# Tuning a minibinder against SdhE

The target was FAD assembly factor SdhE from Rhodobacterales.

Target sequence: MHDEMRLRRLHMRAIRRGIKEMDLLLGHFAAARLSSLSPAELDGFETLLAENDHDIHAWATGAQAVPDAYAELMAQLLAHADGVKGSWV

Starting minibinder: SEIRREVRRLKRRLRRLRRQAKASDDVDELRRILRRARRIYRRLAELRSQIDDDDYDEYIIAFLFAVYVAYRIQKLERKRERAKKKKGGKHHHQ

Modelled complex:
């Protein structure tokens, strides 16, 4: 029950960014994968959600190098975003 | 209109870049494509304020393409890193 409430809060943080690019990158990932993340992955995702959108955008599009702390998580986000492209075009 | 023509030009460039990216495994070429894709994204996103259409999503398509190319580069970089470790392992023989 508490874990469920945490997942709901994180999902809401992912979808309430206010720009479509972040809703796509973070929100769709959260909807599909949040409940299957390990505890360590979930902690990492929560930390990523605290980053500003300009930085997340720059990492996702390759404009800036991904910080080591987010390397594995960003790889999962990019793989999921790549798979979603065809479903909403 | 002038804006509609610019959007069409940018979409054509993006389609060309997409074909090039799908045909390439050259990381340096993909990096050039990525820089161009980001530039197209920024211009399409800027034009949003001049387009009164809730269905305008061309900048999202450019964003997804940039993400795709960035992901391709990451996969190729990981492959290169694994190959380097195999060659480096030869240098550690007793």
């Amino acid at each position: 029950m508490h874990d469920e409430m945490r997942l709901r809060r994180l999902h809401m943080r992912a979808i309430r960014r206010g720009i479509k690019e972040m809703d796509l990158l973070l929100g769709h990932f959260a909807a599909a994968r949040l409940s299957s993340l390990s505890p360590a992955e979930l902690d990492g995702f929560e930390t990523l959600l605290a980053e500003n959108d300009h930085d997340i955008h720059a990492w996702a599009t390759g404009a800036q190098a991904v910080p080591d702390a987010y390397a594995e998580l960003m790889a999962q986000l990019l793989a999921h975003a790549d798979g979603v492209k065809g479903s909403w075009v | 209109s002038e804006i509609r023509r610019e959007v069409r030009r940018l979409k054509r460039r993006l389609r060309r870049l997409r074909r090039q990216a799908k045909a390439s495994d050259d990381v340096d070429e993909l990096r050039r494509i990525l820089r161009r894709a980001r530039r197209i994204y920024r211009r399409l996103a800027e034009l949003r304020s001049q387009i009164d259409d809730d269905d305008y999503d061309e900048y999202i398509i450019a964003f997804l393409f940039a993400v795709y190319v960035a992901y391709r580069i990451q996969k190729l970089e990981r492959k290169r890193e694994r190959a380097k470790k195999k060659k480096g392992g030869k240098h550690h023989h007793q």

All structures and binding effects described here were computed, not measured.

## 1. Positions 38 and 78

Binder arginine 38 went to alanine and arginine 78 to tyrosine. Arg38 had hydrogen-bonded to the backbone of target Thr61 and lain against Thr61 and Ala63, while Arg78 grazed target Ala75.

The pair ranked far worse than the starting design, which remained the reference, meaning the best so far. Neither new residue held a lasting contact. Losing Arg38's hydrogen bond was a plausible but unisolated cause.

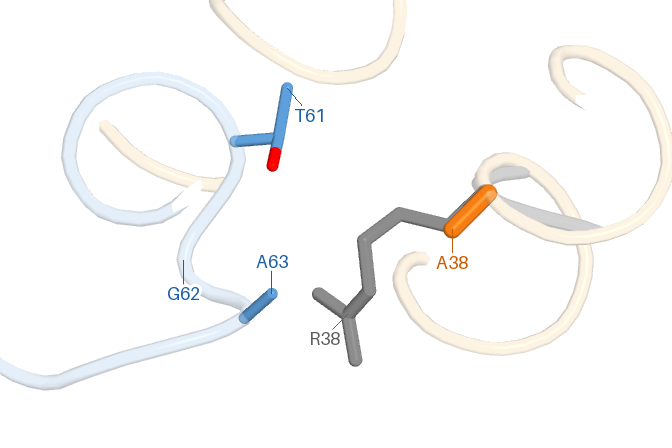
Arginine 38 to alanine beside target Thr61, Gly62 and Ala63, with the old side chain gray, the new one orange and the target blue. These views use one predicted model apiece and draw its polar contacts as dashes; the description keeps to bonds found in a majority of the models.

## 2. Position 18

Arginine 18, in the binder's first helix and without steady target contact, became alanine.

The variant ranked about level and was not kept. Ala18 brushed target Val89 and binder Tyr68 met target Trp88, apparently to little effect.

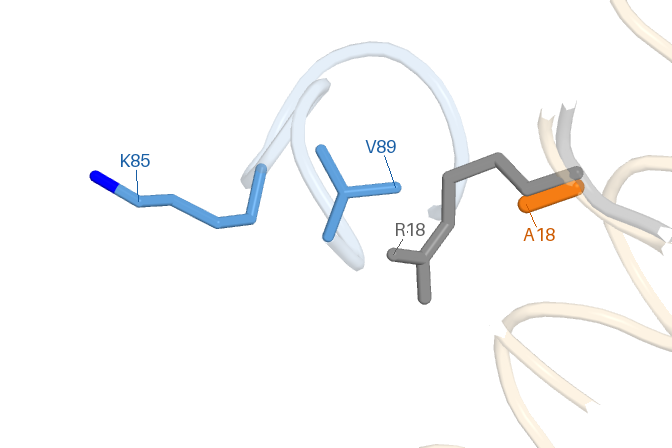
Arginine 18 to alanine near target Lys85 and Val89.

## 3. Position 60

Isoleucine 60 to leucine altered a third-helix residue resting on target Lys20, Glu21 and Trp88.

This replacement was predicted to improve binding and became the reference. Leu60 kept those partners and added target Leu24. Leucine branches farther from the backbone, which probably let it reach this hydrophobic neighbor.

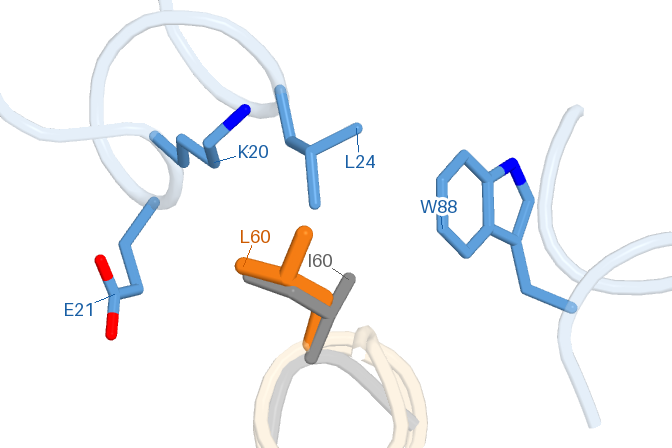
Isoleucine 60 to leucine among target Lys20, Glu21, Leu24 and Trp88.

## 4. Positions 67 and 86

Valine 67, which contacted target Ala60 and Leu78, became alanine, as did lysine 86, which had no steady partner.

The modelled interaction got stronger, and both replacements were carried forward. Ala67 retained Leu78, while Ala86 stayed clear of the target. Binder Leu14 gained target Trp88, binder Lys22 hydrogen-bonded to target Val89's backbone, and binder Asp57 formed a salt bridge with target Lys85. Packing loosened at binder Leu64, Ala66 and Ala70. A smaller residue 67 may have let the helices resettle, though neither replacement was tested alone.

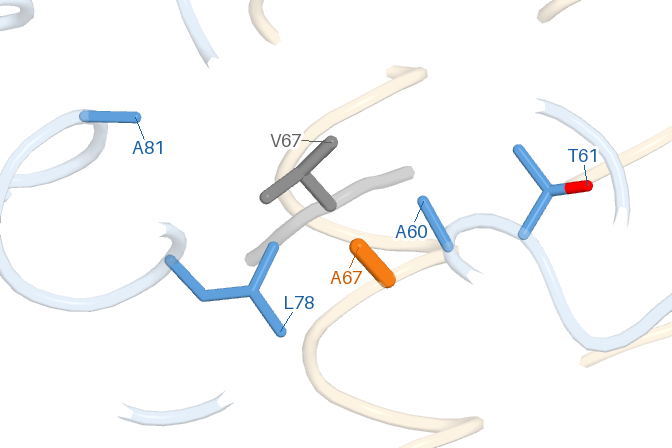
Valine 67 to alanine near target Ala60, Thr61, Leu78 and Ala81.

## 5. Positions 61 and 66

This trial combined isoleucine 61 to alanine with alanine 66 to valine. Binder Ile61 had leaned on target Lys85 and Trp88, and Ala66 had skimmed target Ala60 and Thr61.

The variant underperformed heavily in silico. Val66 settled against target Thr61, but Ala61 lost its hold, as did binder Leu14 and Lys22. The added packing apparently could not offset losses around the target's tail.

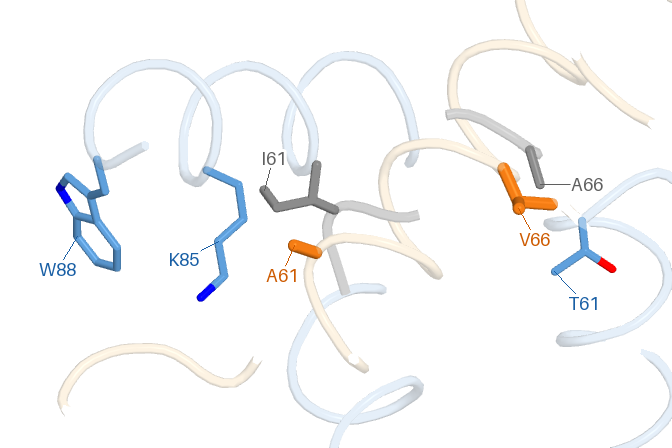
Isoleucine 61 to alanine and alanine 66 to valine, with target Thr61, Lys85 and Trp88.

## 6. Positions 4 and 34

Arginine 4, without target contact, became lysine. Leucine 34, in the second helix and lightly touching target Thr61 and Gly62, became histidine.

Together they were expected to hurt. Lys4 found no partner, while His34 hydrogen-bonded to target Thr61's backbone and met Gly62. However, binder Leu14, Arg18 and Lys22 lost contacts with target Trp88 and Val89, possibly outweighing the new bond.

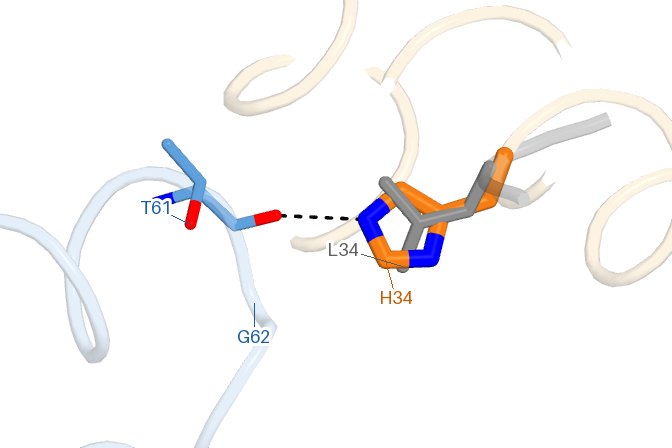
Leucine 34 to histidine beside target Thr61 and Gly62.

## 7. Position 46

Glutamate 46 to glutamine removed a charge from a second-helix residue with no lasting target contact.

Predicted binding was essentially unchanged, and the reference stood. Gln46 also stayed off the target, so this charge seemed unimportant.

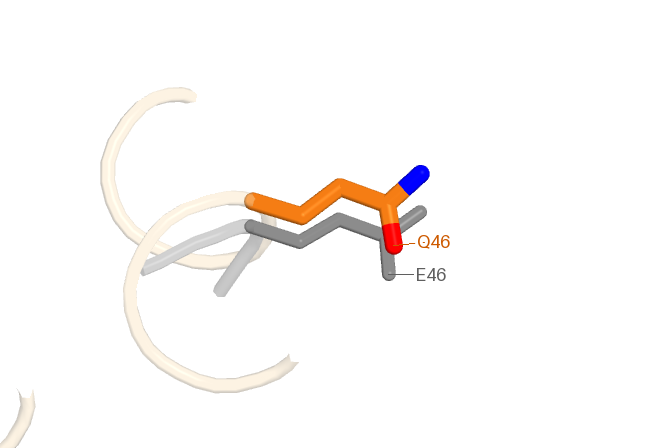
Glutamate 46 to glutamine, with no target residue close enough to draw.

## 8. Position 61

Isoleucine 61 to alanine came alone this time, shortening the side chain against target Lys85 and Trp88.

It ranked worse. Ala61 reached only Trp88, the binder's Asp57 salt bridge disappeared, and binder Leu14 and Phe65 left Trp88 as Leu60 and Leu64 moved onto it. Isoleucine's bulk probably supported this cluster. The steeper drop in trial 5 suggested that Val66 had added harm.

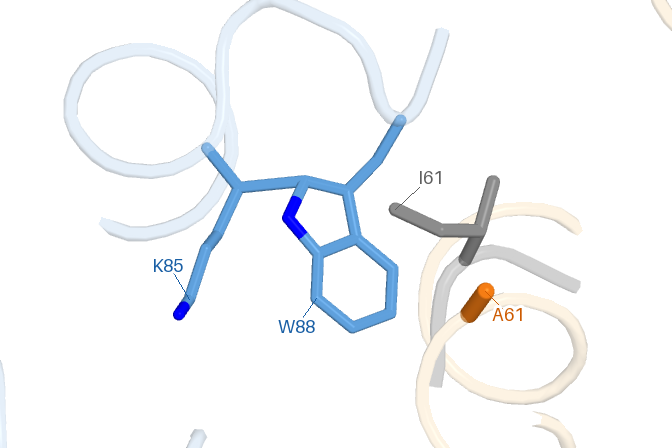
Isoleucine 61 to alanine beside target Lys85 and Trp88.

## 9. Positions 34 and 70

Leucine 34 to histidine was paired with alanine 70 to asparagine. Both original residues had grazed target Thr61 and Gly62, and Ala70 also target Ala60.

The modelled interaction got weaker. His34 repeated its backbone hydrogen bond and Asn70 pressed against target Thr61 and Gly62, but binder Leu14 and Ile61 slipped off target Trp88. Extra contact at one end may have cost packing at the other.

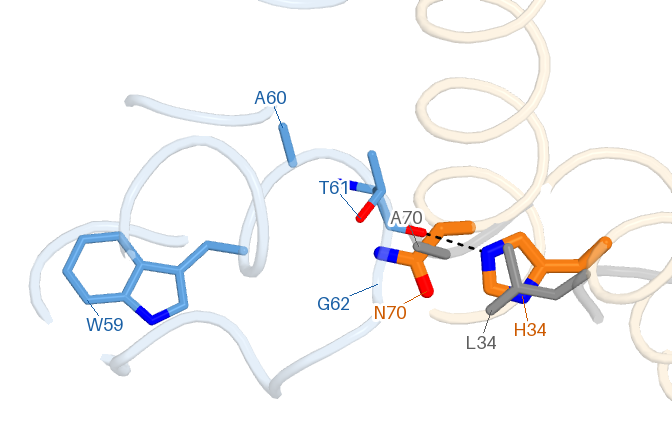
Alanine 70 to asparagine and leucine 34 to histidine near target Trp59, Ala60, Thr61 and Gly62.

## 10. Positions 34 and 59

Leucine 34, at the edge of target Thr61 and Gly62, became isoleucine. Tyrosine 59, which covered target Lys20 and Glu21, became threonine.

The combination was predicted to impair binding severely. Ile34 only brushed target Thr61, Thr59 scarcely reached target Glu21, and the Asp57 salt bridge was lost. The likelier cause was removing the ring, which could shield the hydrocarbon stems of those charged target residues.

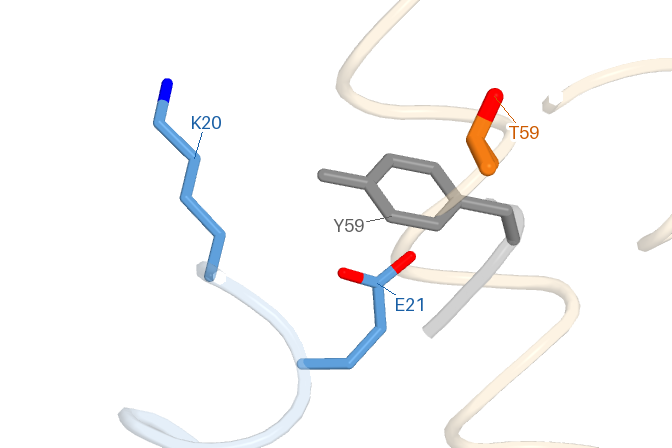
Tyrosine 59 to threonine beside target Lys20 and Glu21.

## 11. Position 34

Leucine 34 to histidine was now tested alone, at its glancing contact with target Thr61 and Gly62.

The variant underperformed in silico. The backbone hydrogen bond returned, while binder Leu14, Lys22 and Phe65 lost their contacts with the target's tail. Histidine could therefore account for the declines in trials 6 and 9, perhaps by tilting the binder.

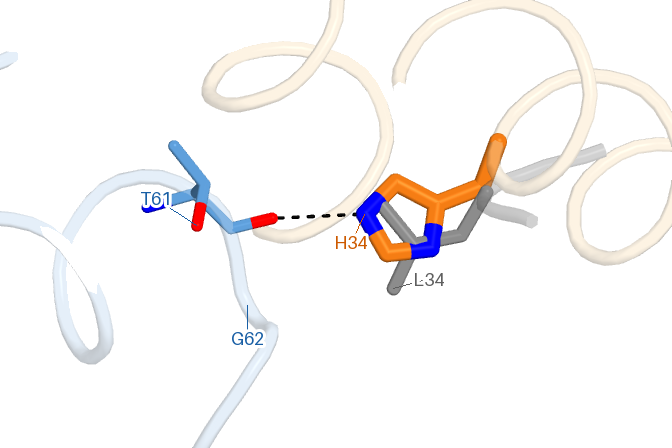
Leucine 34 to histidine next to target Thr61 and Gly62.

## 12. Position 63

Phenylalanine 63 to asparagine changed a third-helix residue nestled among target Glu21, His57, Ala60 and Thr61.

The design ranked far worse, with no reliable bound arrangement. A small polar amide probably could not fill the ring's space.

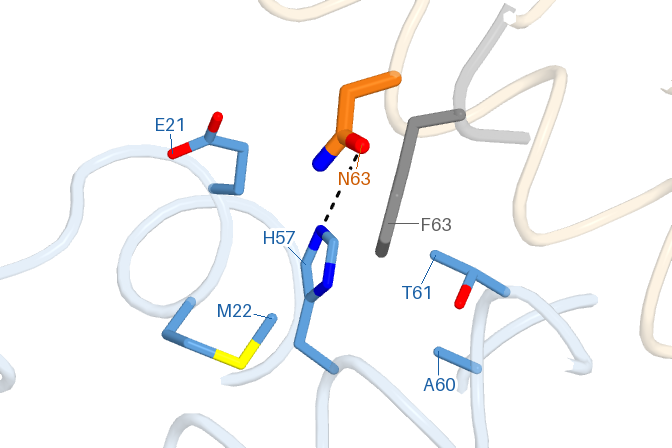
Phenylalanine 63 to asparagine among target Glu21, Met22, His57, Ala60 and Thr61.

## 13. Position 70

Alanine 70, just within reach of target Ala60, Thr61 and Gly62, became serine.

The ranking hardly moved, so alanine stayed. Ser70 brushed the same residues plus target Trp59, suggesting room for a hydroxyl but no benefit from it.

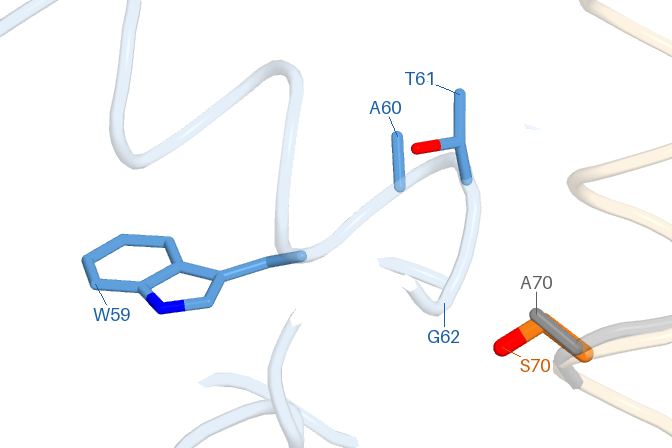
Alanine 70 to serine near target Trp59, Ala60, Thr61 and Gly62.

## 14. Positions 41 and 64

Tyrosine 41 became phenylalanine and leucine 64 became arginine. Tyr41 had both hydrogen-bonded to and rested on target Glu21 and His57, while Leu64 sat against target Leu24, Ala81 and Lys85.

The modelled interaction got much weaker. Phe41 kept the packing without the hydrogen bonds. Arg64 met target Leu24 and Trp88 and bonded to the backbones of Val84 and Ser87, while first-helix contacts fell away. Either the missing hydroxyl or a charge in a hydrophobic site could have been responsible.

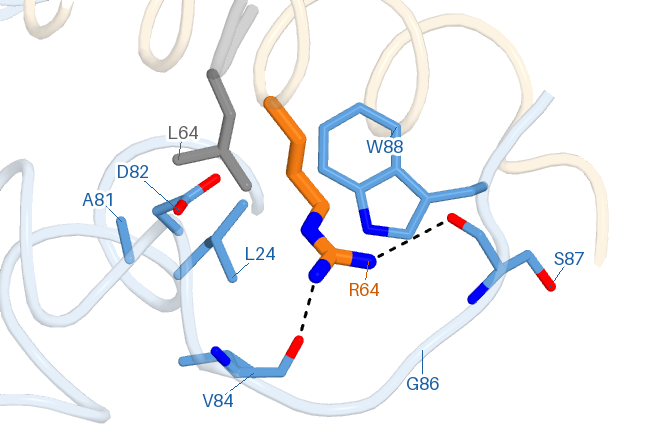
Leucine 64 to arginine among target Leu24, Ala81, Val84, Ser87 and Trp88.

## 15. Position 60

Leucine 60 to alanine trimmed a side chain spanning target Lys20, Glu21, Leu24 and Lys85.

This was expected to hurt greatly. Ala60 lost Lys85 and the binder shifted, forming new contacts but breaking the hydrogen bonds from its Arg18 and Lys22 to the target's tail. Alongside trial 3, this suggested that both size and shape mattered.

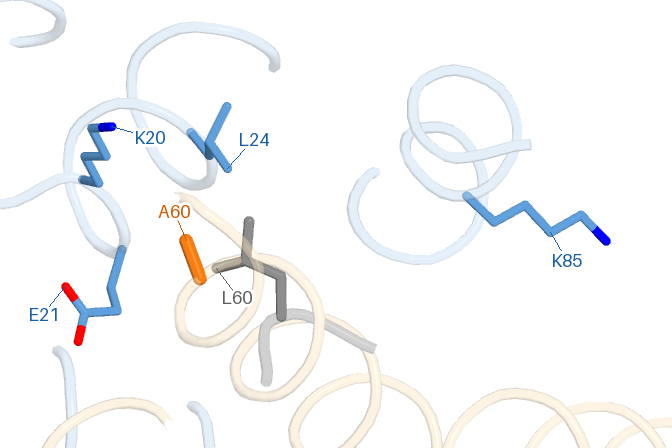
Leucine 60 to alanine among target Lys20, Glu21, Leu24 and Lys85.

## 16. Positions 14 and 67

Leucine 14, against target Trp88, became methionine, and alanine 67, against target Leu78, became aspartate.

The pair ranked far worse, and the complex could not be modelled confidently. Burying a carboxylate beside leucine seemed more disruptive than the conservative methionine, although the two were not separated.

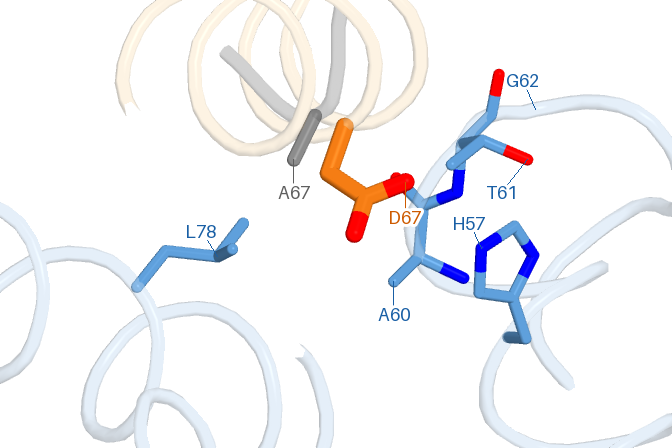
Alanine 67 to aspartate, laid onto the earlier design's pose, near target His57, Ala60, Thr61 and Leu78.

## 17. Positions 59 and 63

Tyrosine 59 to phenylalanine accompanied phenylalanine 63 to glutamate. The former had covered target Lys20 and Glu21, the latter target Glu21, His57, Ala60 and Thr61.

Binding was predicted to suffer badly, and no dependable pose emerged. Glu63 was the main suspect, since it removed the ring and would bring negative charge near target Glu21.

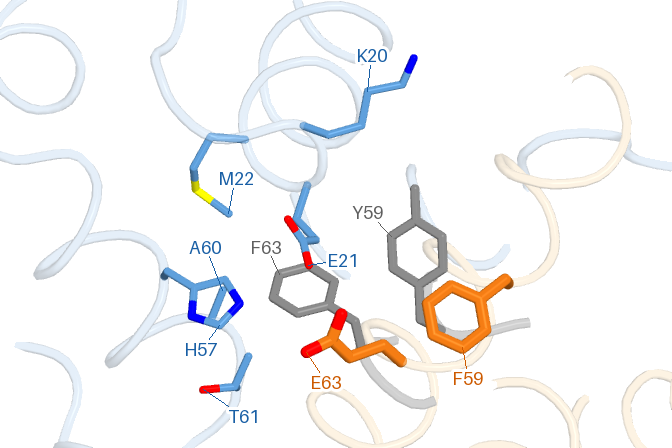
Phenylalanine 63 to glutamate and tyrosine 59 to phenylalanine, with target Lys20, Glu21, His57 and Thr61.

## 18. Positions 15 and 63

Arginine 15, which grazed target Trp88, became glutamine. Phenylalanine 63, in its niche by target His57 and Thr61, became alanine.

The variant underperformed by a wide margin in silico, its placement uncertain. Since nonpolar alanine fared like asparagine and glutamate, lost ring volume was the likely common cause.

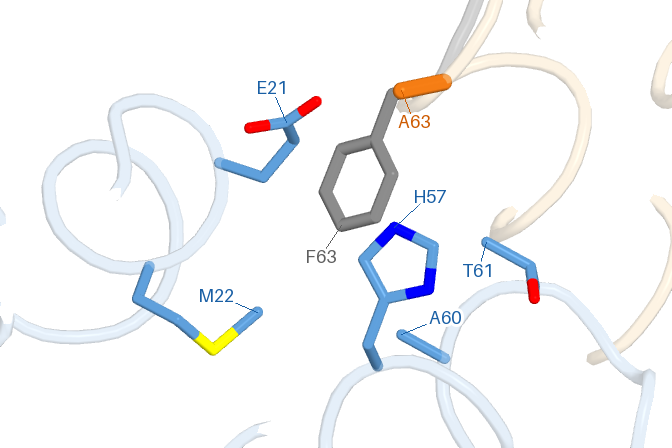
Phenylalanine 63 to alanine, laid onto the earlier design's pose, among target Glu21, His57, Ala60 and Thr61.

## 19. Positions 41 and 74

Tyrosine 41, hydrogen-bonded to target Glu21 and His57, became histidine. Glutamine 74, resting on target Val66, became isoleucine.

The modelled interaction weakened sharply. His41 only skimmed its partners, Ile74 only brushed target Val66 and Leu78, and the Asp57 salt bridge vanished. Histidine was probably too short to replace tyrosine's bonds, though Ile74 may have contributed.

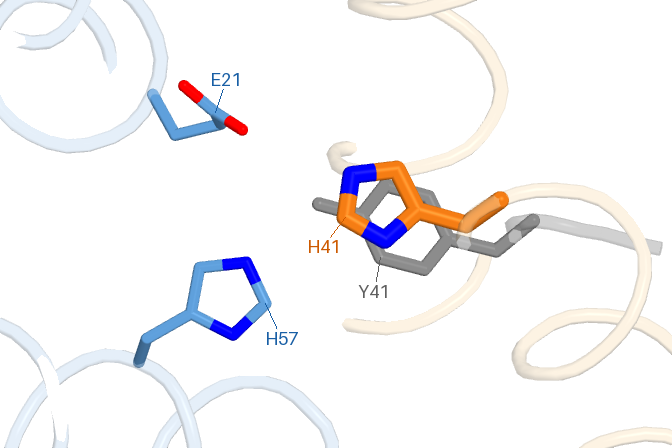
Tyrosine 41 to histidine beside target Glu21 and His57.

## What the predictions favored

The best design came from trial 4 and ranked far better than the start, with a confidently predicted interface. It carried isoleucine 60 to leucine, valine 67 to alanine and lysine 86 to alanine.

Final sequence: SEIRREVRRLKRRLRRLRRQAKASDDVDELRRILRRARRIYRRLAELRSQIDDDDYDEYLIAFLFAAYVAYRIQKLERKRERAKKAKGGKHHHQ

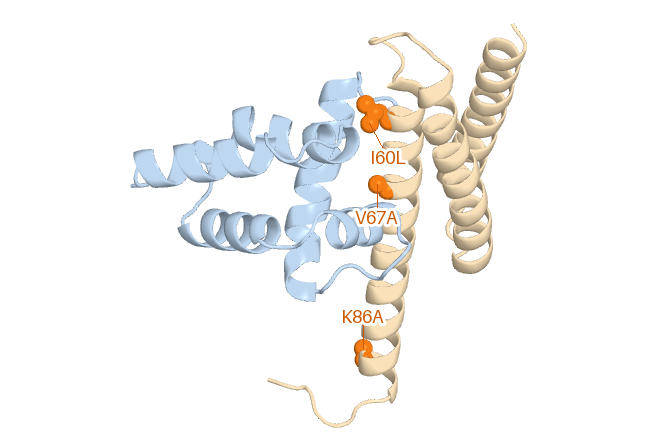
The final complex, with the target pale blue, the binder pale orange and side chains differing from the start as orange spheres.

The predictions favored hydrophobic side chains on the binder's third helix: Phe63 against target His57 and Thr61, Leu60 reaching target Leu24, and Ile61 against target Lys85 and Trp88. Paired replacements gave less direct support for an aromatic residue at binder position 59, leucine at 64, a small uncharged residue at 67, arginine at 38, and Tyr41 bonding to target Glu21 and His57.

Around the target's tail, the favored arrangement had binder Leu14 on Trp88, binder Arg18 and Lys22 bonding to backbone, and binder Asp57 paired with Lys85. The predictions disfavored shrinking positions 60, 61 or 63, placing histidine at 34 and, more tentatively, introducing charge at 63, 64 or 67. New hydrogen bonds did not pay when established packing was lost.